The target is TusB, a sulfurtransferase complex subunit from Gammaproteobacteria: MILHIVNKSPFEHPAWQQCLRTLGEHDSVLLIEDGTLLLSNPSALTSLPPPERLFILGDDAKSRGIALNSAVASVADYGRFVELVAQHAKTLSWF

The starting design is a 64-residue minibinder: MSKAARSFREFLKRLLKLPLAELASEYSVARILYRRLGRNEEDAKELFEEFEKELKERGFKIPN

A model of the two together, with the target as the first chain:
């Protein structure tokens, strides 16, 4: 069980596509910084993991004007971010 | 020590068990968390400084 962290915009970098090729069935994804813009990309919506395995850093989303919807992604604060990395056996960064 | 600082300590302890070849990407995550937590968690600064000291003793080159 791996935590995948994406910090680059899908509009500017292939990070999400690279992540998707590696994403396992039981892995989780955390969107931080410009990675939060993934939720603004209609093309990505069909490839997202379920909301219980898709996390978005709330402060980063808010600063970018991204609406937070718990049916799409679980909102994380910094405390949750630390818990996620501690709880997963490995993290992979798509920076 | 807050709950967040304790979780950060657990994460850093796990990283110290990794081979050097696997550390580069995990170190990037630790640095991001340190920068975010350090604004509000003084314990996180001490934990990260001790972590980096241990990594340097093992021969890890701290990235710029």
């Amino acid at each position: 069980m791996i935590l995948h962290i994406v910090n680059k915009s899908p509009f500017e970098h292939p990070a999400w596509q690279q992540c998707l090729r590696t994403l396992g069935e039981h892995d989780s994804v955390l969107l931080i910084e410009d990675g939060t813009l993934l939720l603004s990309n209609p093309s990505a919506l069909t490839s997202l993991p379920p909301p219980e395995r898709l996390f978005i850093l709330g402060d980063d989303a808010k600063s970018r004007g991204i609406a937070l919807n718990s049916a799409v992604a679980s909102v994380a604060d910094y405390g949750r971010f630390v818990e996620l990395v501690a709880q997963h056996a490995k993290t992979l960064s798509w920076f | 020590m807050s709950k967040a600082a304790r979780s950060f300590r657990e994460f850093l302890k796990r990283l110290l068990k990794l081979p050097l070849a696997e550390l580069a990407s995990e170190y990037s995550v630790a640095r991001i968390l340190y920068r975010r937590l350090g604004r509000n968690e003084e314990d996180a600064k001490e934990l990260f400084e001790e972590f980096e000291k241990e990594l340097k003793e093992r021969g890890f080159k701290i990235p710029n």

The site on TusB combines a helix bearing Tyr78, Phe81, Val82, Val85 and Ala86 with a strand through Thr91 and Ser93, followed by Phe95. The acidic target residues Glu33, Asp59, Asp60 and Glu83 border this largely nonpolar surface, which the binder meets with its first two helices. All structures and outcomes here are computed rather than measured, and real binding may differ.

Trial 1. Does p.Leu33Phe make this binder stickier to the target?

Prediction: No, far less sticky. In binder helix 2, Leu33 rests against target Phe81, Val82 and Val85. With phenylalanine there, the binder cannot be placed reliably, perhaps because the rigid ring is too bulky for the space. The starting design remains the current lead.

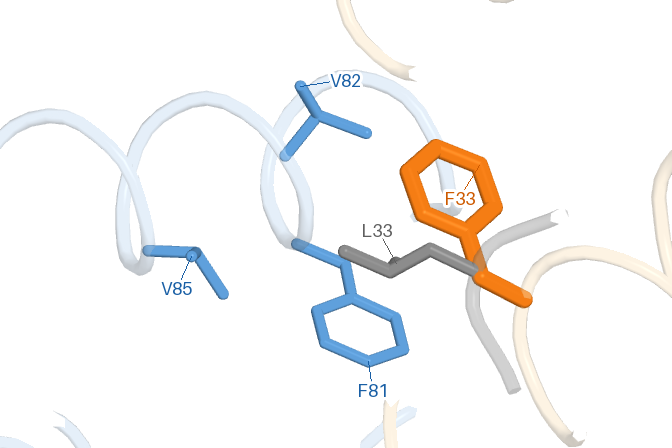
Substitution p.Leu33Phe beside target Phe81, Val82 and Val85, with the old side chain gray, the new one orange and target residues blue. Only one of the repeated predictions is pictured each time, with dashes for its possible hydrogen bonds; some don't hold up in repeat predictions, and the text doesn't count them.

Trial 2. Does the p.Arg14Lys variant outperform the current lead at binding?

Prediction: No, they perform alike. From binder helix 1, Arg14 hydrogen bonds to the target backbone at Val85, His88 and Ala89, while lysine reaches Val85, Ala86 and His88. Either long, positive side chain seems able to serve these carbonyls. Arginine stays.

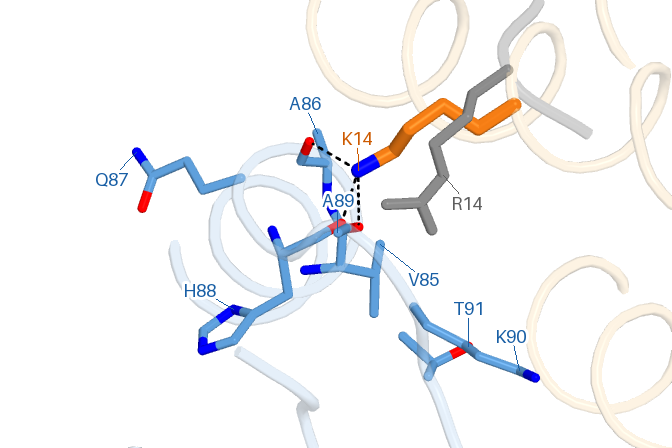
Substitution p.Arg14Lys beside the target stretch from Val85 to Thr91.

Trial 3. Is the interaction with the target likely to be reinforced by p.Phe8Lys?

Prediction: No, likely undermined, and severely. Phe8 in binder helix 1 only grazes target Val82, yet the lysine variant has no dependable bound position. The ring may support the binder's own core, where a charge would be costly. Phenylalanine stays.

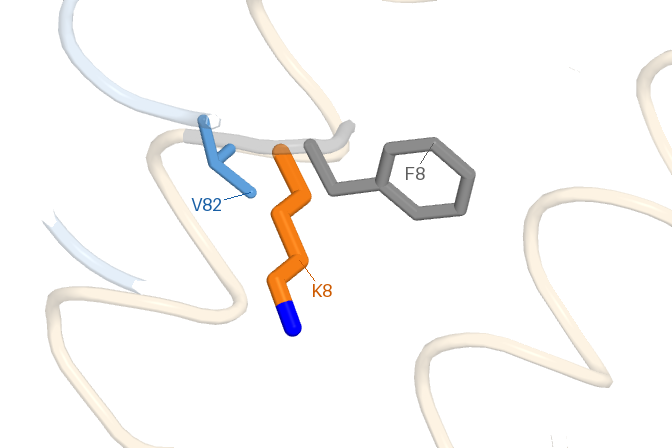
Substitution p.Phe8Lys near target Val82, with the variant laid onto the earlier design's pose.

Trial 4. Does p.Arg36Leu strengthen or weaken the complex with the target?

Prediction: It does neither. Arg36 in binder helix 2 forms salt bridges with target Glu33 and Asp60 and a hydrogen bond with Tyr78. Leucine gives these up but lies against target Tyr78 and Phe81, so nonpolar contact may offset the lost polar bonds. The substitution is not kept.

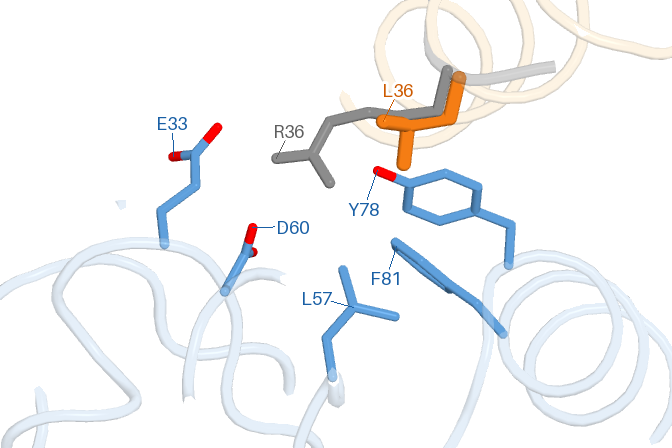
Substitution p.Arg36Leu among target Glu33, Asp60, Tyr78 and Phe81.

Trial 5. Is binding to the target preserved, improved, or reduced following p.Ala4Glu and p.Glu10Arg together?

Prediction: Improved. Both sit in binder helix 1. Position 4 brushes target Gly79 and Val82 before and after, whereas Arg10 settles against target Ala86 where Glu10 has no lasting contact. That new contact may help, but the two effects cannot be separated here. Both substitutions are carried forward.

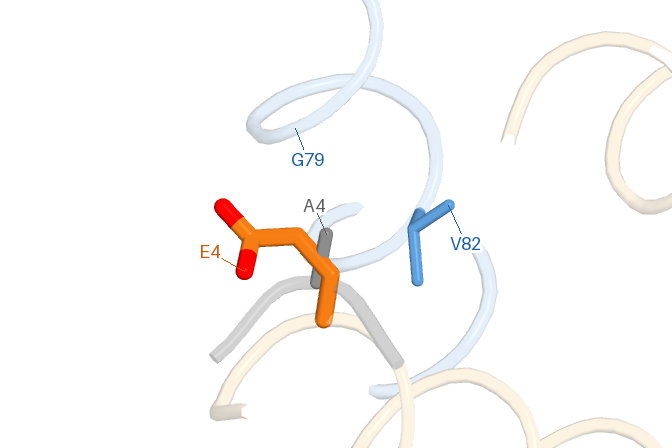
Substitution p.Ala4Glu near target Gly79 and Val82.

Trial 6. If we swap in the p.Ile32Gln variant, does the binder hold onto the target any differently?

Prediction: Yes, its hold loosens. Ile32 in binder helix 2 leans on target Phe95, while glutamine only skims that ring and its neighbours. Binder Arg36 gains a salt bridge to target Glu33, but binder Val29 loses target Phe81. A polar amide seems a poor match for this aromatic patch, and isoleucine stays.

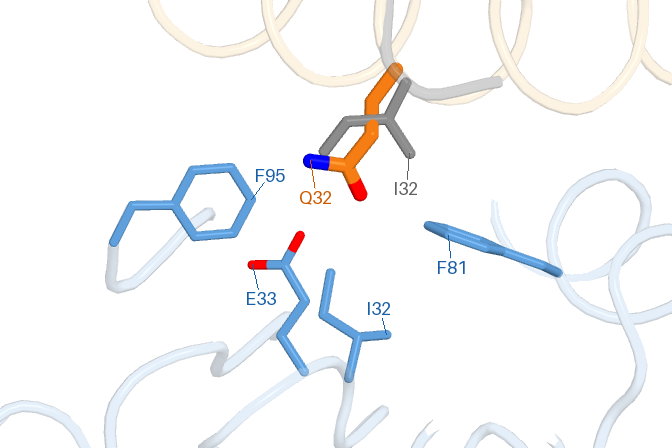
Substitution p.Ile32Gln among target Ile32, Glu33, Phe81 and Phe95.

Trial 7. Do p.Arg10Trp and p.Leu33Ile together make this binder stickier to the target?

Prediction: No, less sticky. Tryptophan hardly reaches target Ala86, which arginine covers, and isoleucine keeps target Phe81 and Val85 but loses Val82. Either loss of packing could be responsible, and a salt bridge gained between binder Arg36 and target Glu33 does not compensate. Neither substitution is kept.

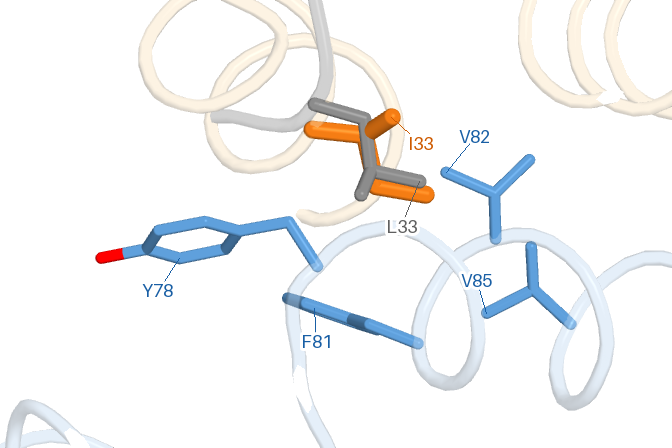
Substitution p.Leu33Ile among target Tyr78, Phe81, Val82 and Val85.

Trial 8. Does the p.Arg10Pro variant outperform the current lead at binding?

Prediction: No, it underperforms. The contact with target Ala86 disappears, as does the salt bridge from binder Lys3 to target Glu83, although binder Ser25 and Glu26 gain hydrogen bonds to the target strand. Proline lacks a backbone amide hydrogen and probably distorts helix 1. Arginine stays.

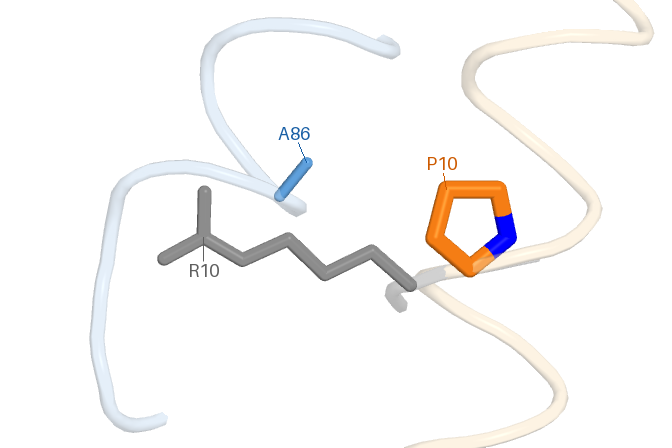
Substitution p.Arg10Pro near target Ala86.

Trial 9. Is the interaction with the target likely to be reinforced by p.Ser28Met?

Prediction: No, likely left as is. At this position in binder helix 2, serine and methionine both touch target Phe95. The longer side chain finds no additional partner, which may be why it adds nothing. Serine stays.

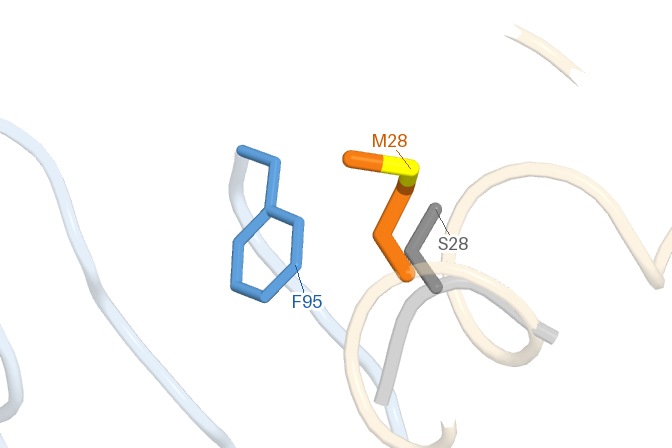
Substitution p.Ser28Met beside target Phe95.

Trial 10. Does p.Val29Thr strengthen or weaken the complex with the target?

Prediction: It strengthens it. Val29 in binder helix 2 contacts target Ile5, Phe81 and Phe95. Threonine, similar in shape, loses Ile5 but keeps both rings and hydrogen bonds to target Ser93. Binder Ser25 also bonds to that serine's backbone, and binder Phe11 reaches target Thr91. A hydroxyl appears to suit this border between nonpolar patch and polar strand. The substitution joins the current lead.

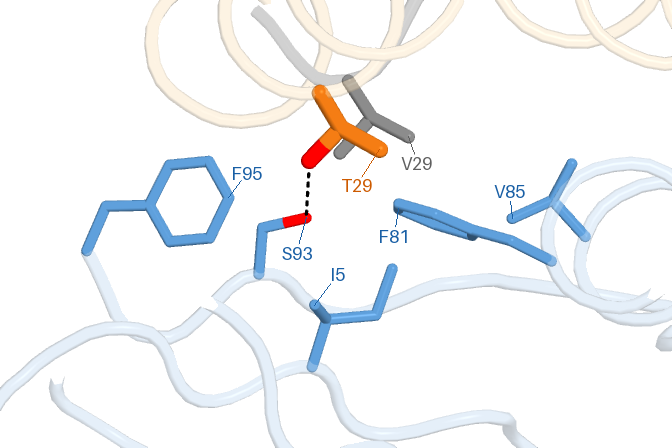
Substitution p.Val29Thr among target Ile5, Phe81, Ser93 and Phe95.

Trial 11. Is binding to the target preserved, improved, or reduced following p.Ser7Asp?

Prediction: Improved. Ser7 in binder helix 1 touches target Val82, and aspartate extends that contact to Glu83 and Ala86. It also brings a negative charge close to target Glu83, so the broader fit apparently outweighs any repulsion. Aspartate is carried forward.

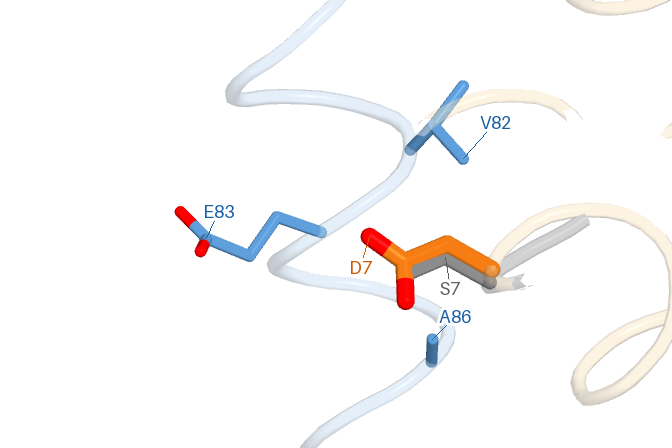
Substitution p.Ser7Asp beside target Val82, Glu83 and Ala86.

Trial 12. If we swap p.Ile32Gln into the current lead, now carrying Thr29 and Asp7, does it hold onto the target any differently?

Prediction: Yes, it loses much of its hold. Glutamine now hydrogen bonds to target Glu33 but gives up the packing against Phe95. Binder Ser25 also parts from target Ser93, and binder Arg14 from the backbone of target Ala86. The new bond seems a poor trade for nonpolar contact. Isoleucine stays.

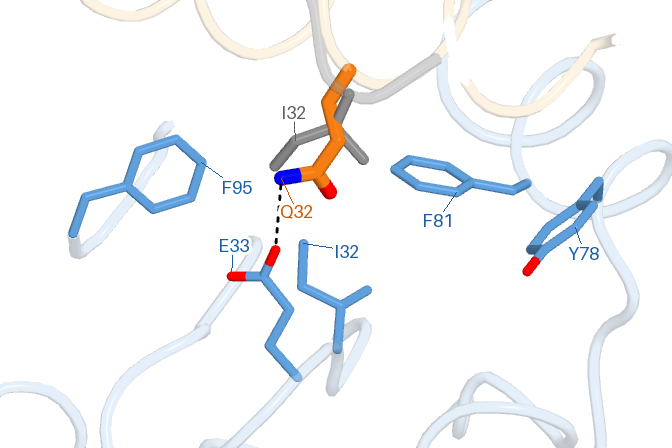
Substitution p.Ile32Gln among target Ile32, Glu33, Tyr78, Phe81 and Phe95.

Trial 13. Does p.Ala44Ile make this binder stickier to the target?

Prediction: Yes, stickier. Neither residue at this position in binder helix 3 keeps contact with TusB. Elsewhere, binder Leu37 gains target Tyr78, while binder Arg14 loses its bond to target Ala86. The larger side chain might brace the binder's helices from within, though the contacts do not establish this. Isoleucine is carried forward.

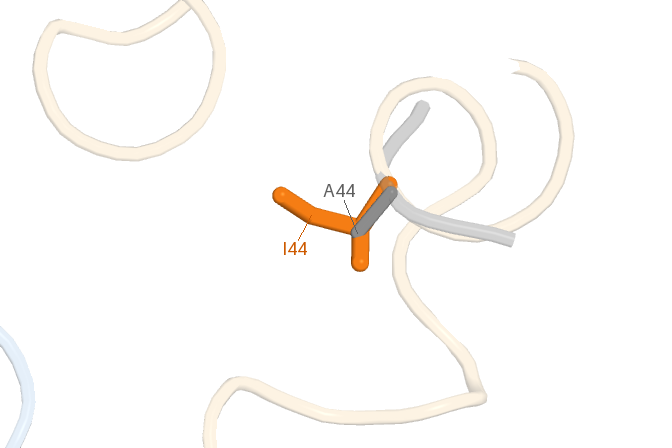
Substitution p.Ala44Ile, with no target residue close enough to draw.

Trial 14. Does the p.Leu33Tyr variant outperform the current lead at binding?

Prediction: No, it underperforms by a wide margin. Binder Leu33 sits against target Phe81 and Val82, and tyrosine leaves no trustworthy bound arrangement. Together with the phenylalanine result, this suggests too little room for an aromatic ring. Leucine stays.

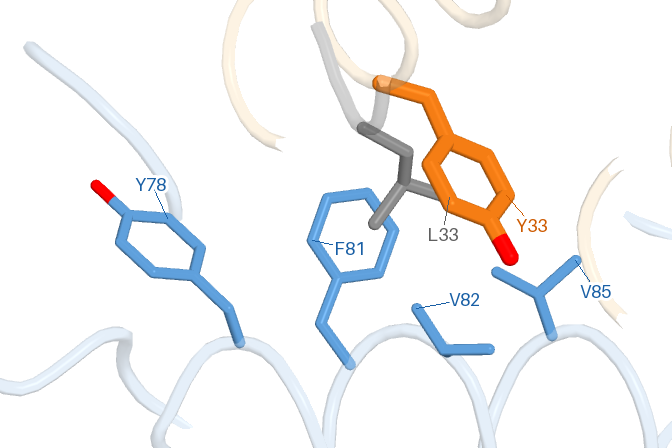
Substitution p.Leu33Tyr among target Tyr78, Phe81, Val82 and Val85.

Trial 15. Is the interaction with the target likely to be reinforced by p.Glu41Asp?

Prediction: Yes, likely reinforced. This binder loop position has no stable contact with TusB in either form, so the contacts do not explain the gain. Aspartate often suits turns and may steady the loop. It joins the current lead.

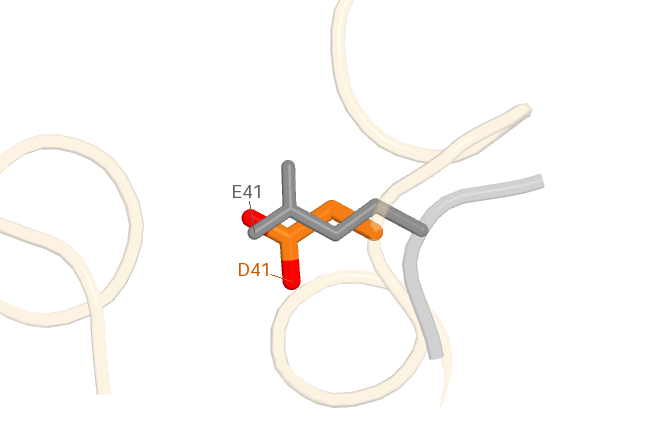
Substitution p.Glu41Asp, with no target residue close enough to draw.

Trial 16. Does p.Leu37Lys strengthen or weaken the complex with the target?

Prediction: It weakens it greatly. Leu37 in binder helix 2 spans target Tyr78 and Val82, while lysine keeps only Tyr78. Binder Glu4 and Phe8 also lose target Val82, although Glu4 and binder Ile32 find other contacts. A charged side chain probably disrupts this nonpolar cluster. Leucine stays.

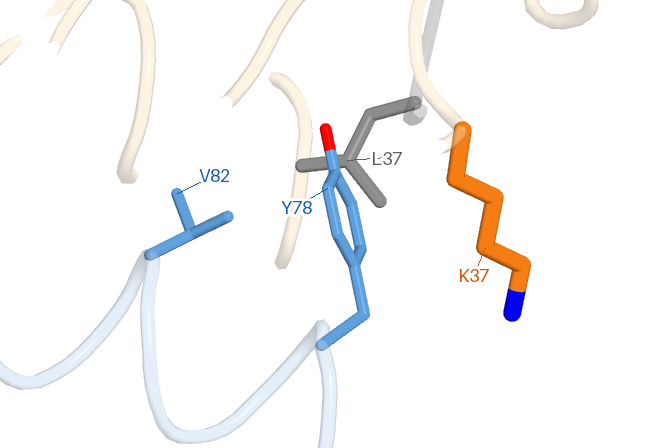
Substitution p.Leu37Lys beside target Tyr78 and Val82.

Trial 17. Is binding to the target preserved, improved, or reduced following p.Ile32Asp?

Prediction: Reduced. Aspartate abandons target Phe95 and puts its negative charge near target Glu33. Binder Arg36 gains a salt bridge to that glutamate, but binder Ser25 loses target Ser93. As with glutamine, lost nonpolar packing is the likely cause, here perhaps with some repulsion. Isoleucine stays.

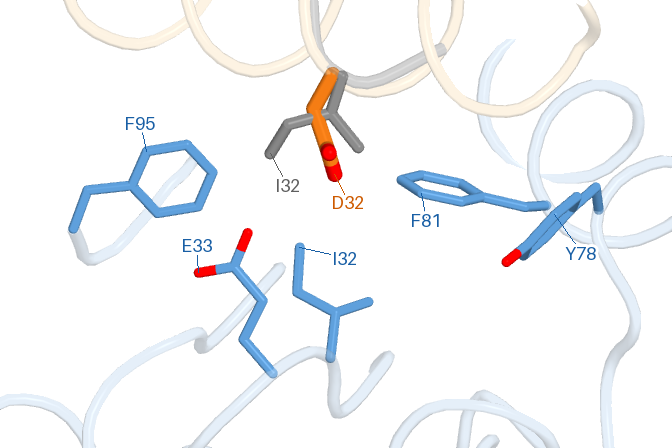
Substitution p.Ile32Asp among target Ile32, Glu33, Phe81 and Phe95.

Trial 18. If we swap in the p.Glu4Ser variant, does the binder hold onto the target any differently?

Prediction: Not really; much the same as before. Binder Glu4 now lies against target Gly79 and Val82, which serine only brushes. That contact seems dispensable, hinting that Arg10 matters more in trial 5, though the design has since changed. Glutamate stays.

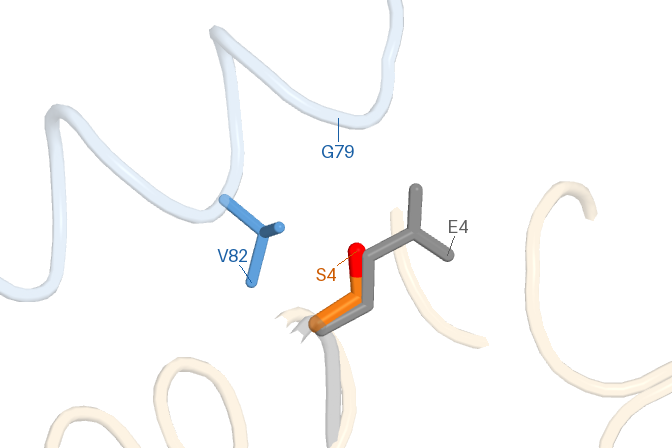
Substitution p.Glu4Ser near target Gly79 and Val82.

Trial 19. Does p.Phe51Met make this binder stickier to the target?

Prediction: No, less sticky. Neither side chain at this position in binder helix 3 engages TusB steadily, yet binder Ser25 loses its hydrogen bond to the backbone of target Ser93. The ring may help position helix 2 through internal packing. Phenylalanine stays.

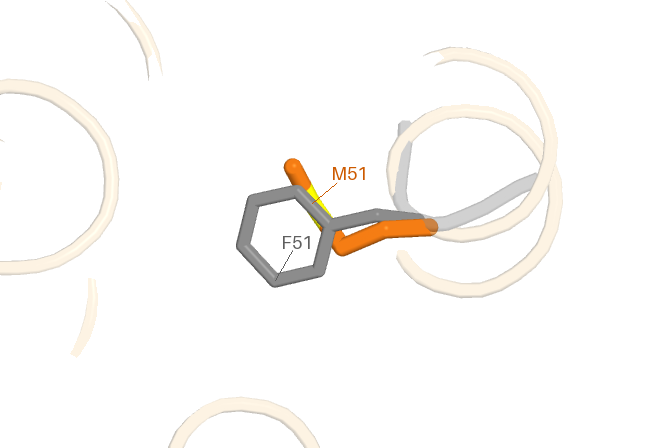
Substitution p.Phe51Met, with no target residue close enough to draw.

The best design overall comes from trial 15 and carries p.Ala4Glu, p.Ser7Asp, p.Glu10Arg, p.Val29Thr, p.Glu41Asp and p.Ala44Ile. It is predicted to bind far better than the starting design, with a confidently modelled interface.

Its sequence is: MSKEARDFRRFLKRLLKLPLAELASEYSTARILYRRLGRNDEDIKELFEEFEKELKERGFKIPN

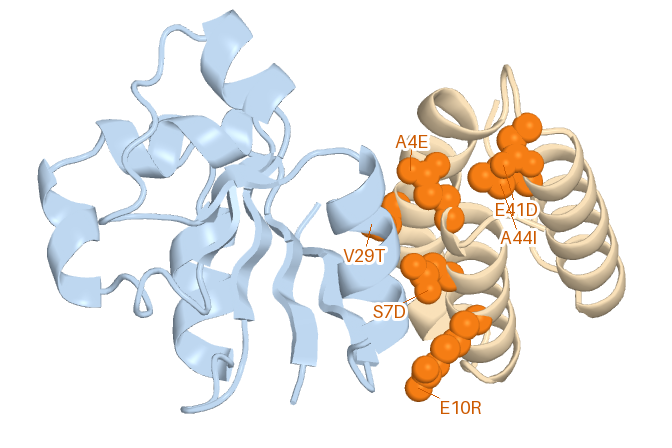
The whole final complex, with the target pale blue, the binder pale orange and side chains that differ from the start as orange spheres.

Against TusB, the predictions favor a nonpolar centre on binder helix 2: Ile32 against target Phe95, Leu33 against target Phe81 and Val82, and Leu37 against target Tyr78 and Val82. Beside it they favor a small hydroxyl-bearing residue, Thr29, which joins binder Ser25 and Glu26 in hydrogen bonding to target Ser93. On binder helix 1, Asp7, Arg10 and Phe11 cover the target helix from Val82 to Ala86, and arginine or lysine at position 14 meets the backbone carbonyls at its end. Binder positions 4, 28 and 36 tolerate the alternatives tried.

The predictions disfavor aromatic rings at binder position 33, polar or acidic residues at 32, lysine at 8 or 37, and proline at 10. Away from the interface they prefer Asp41, Ile44 and Phe51, possibly because these support the fold that presents the binding helices.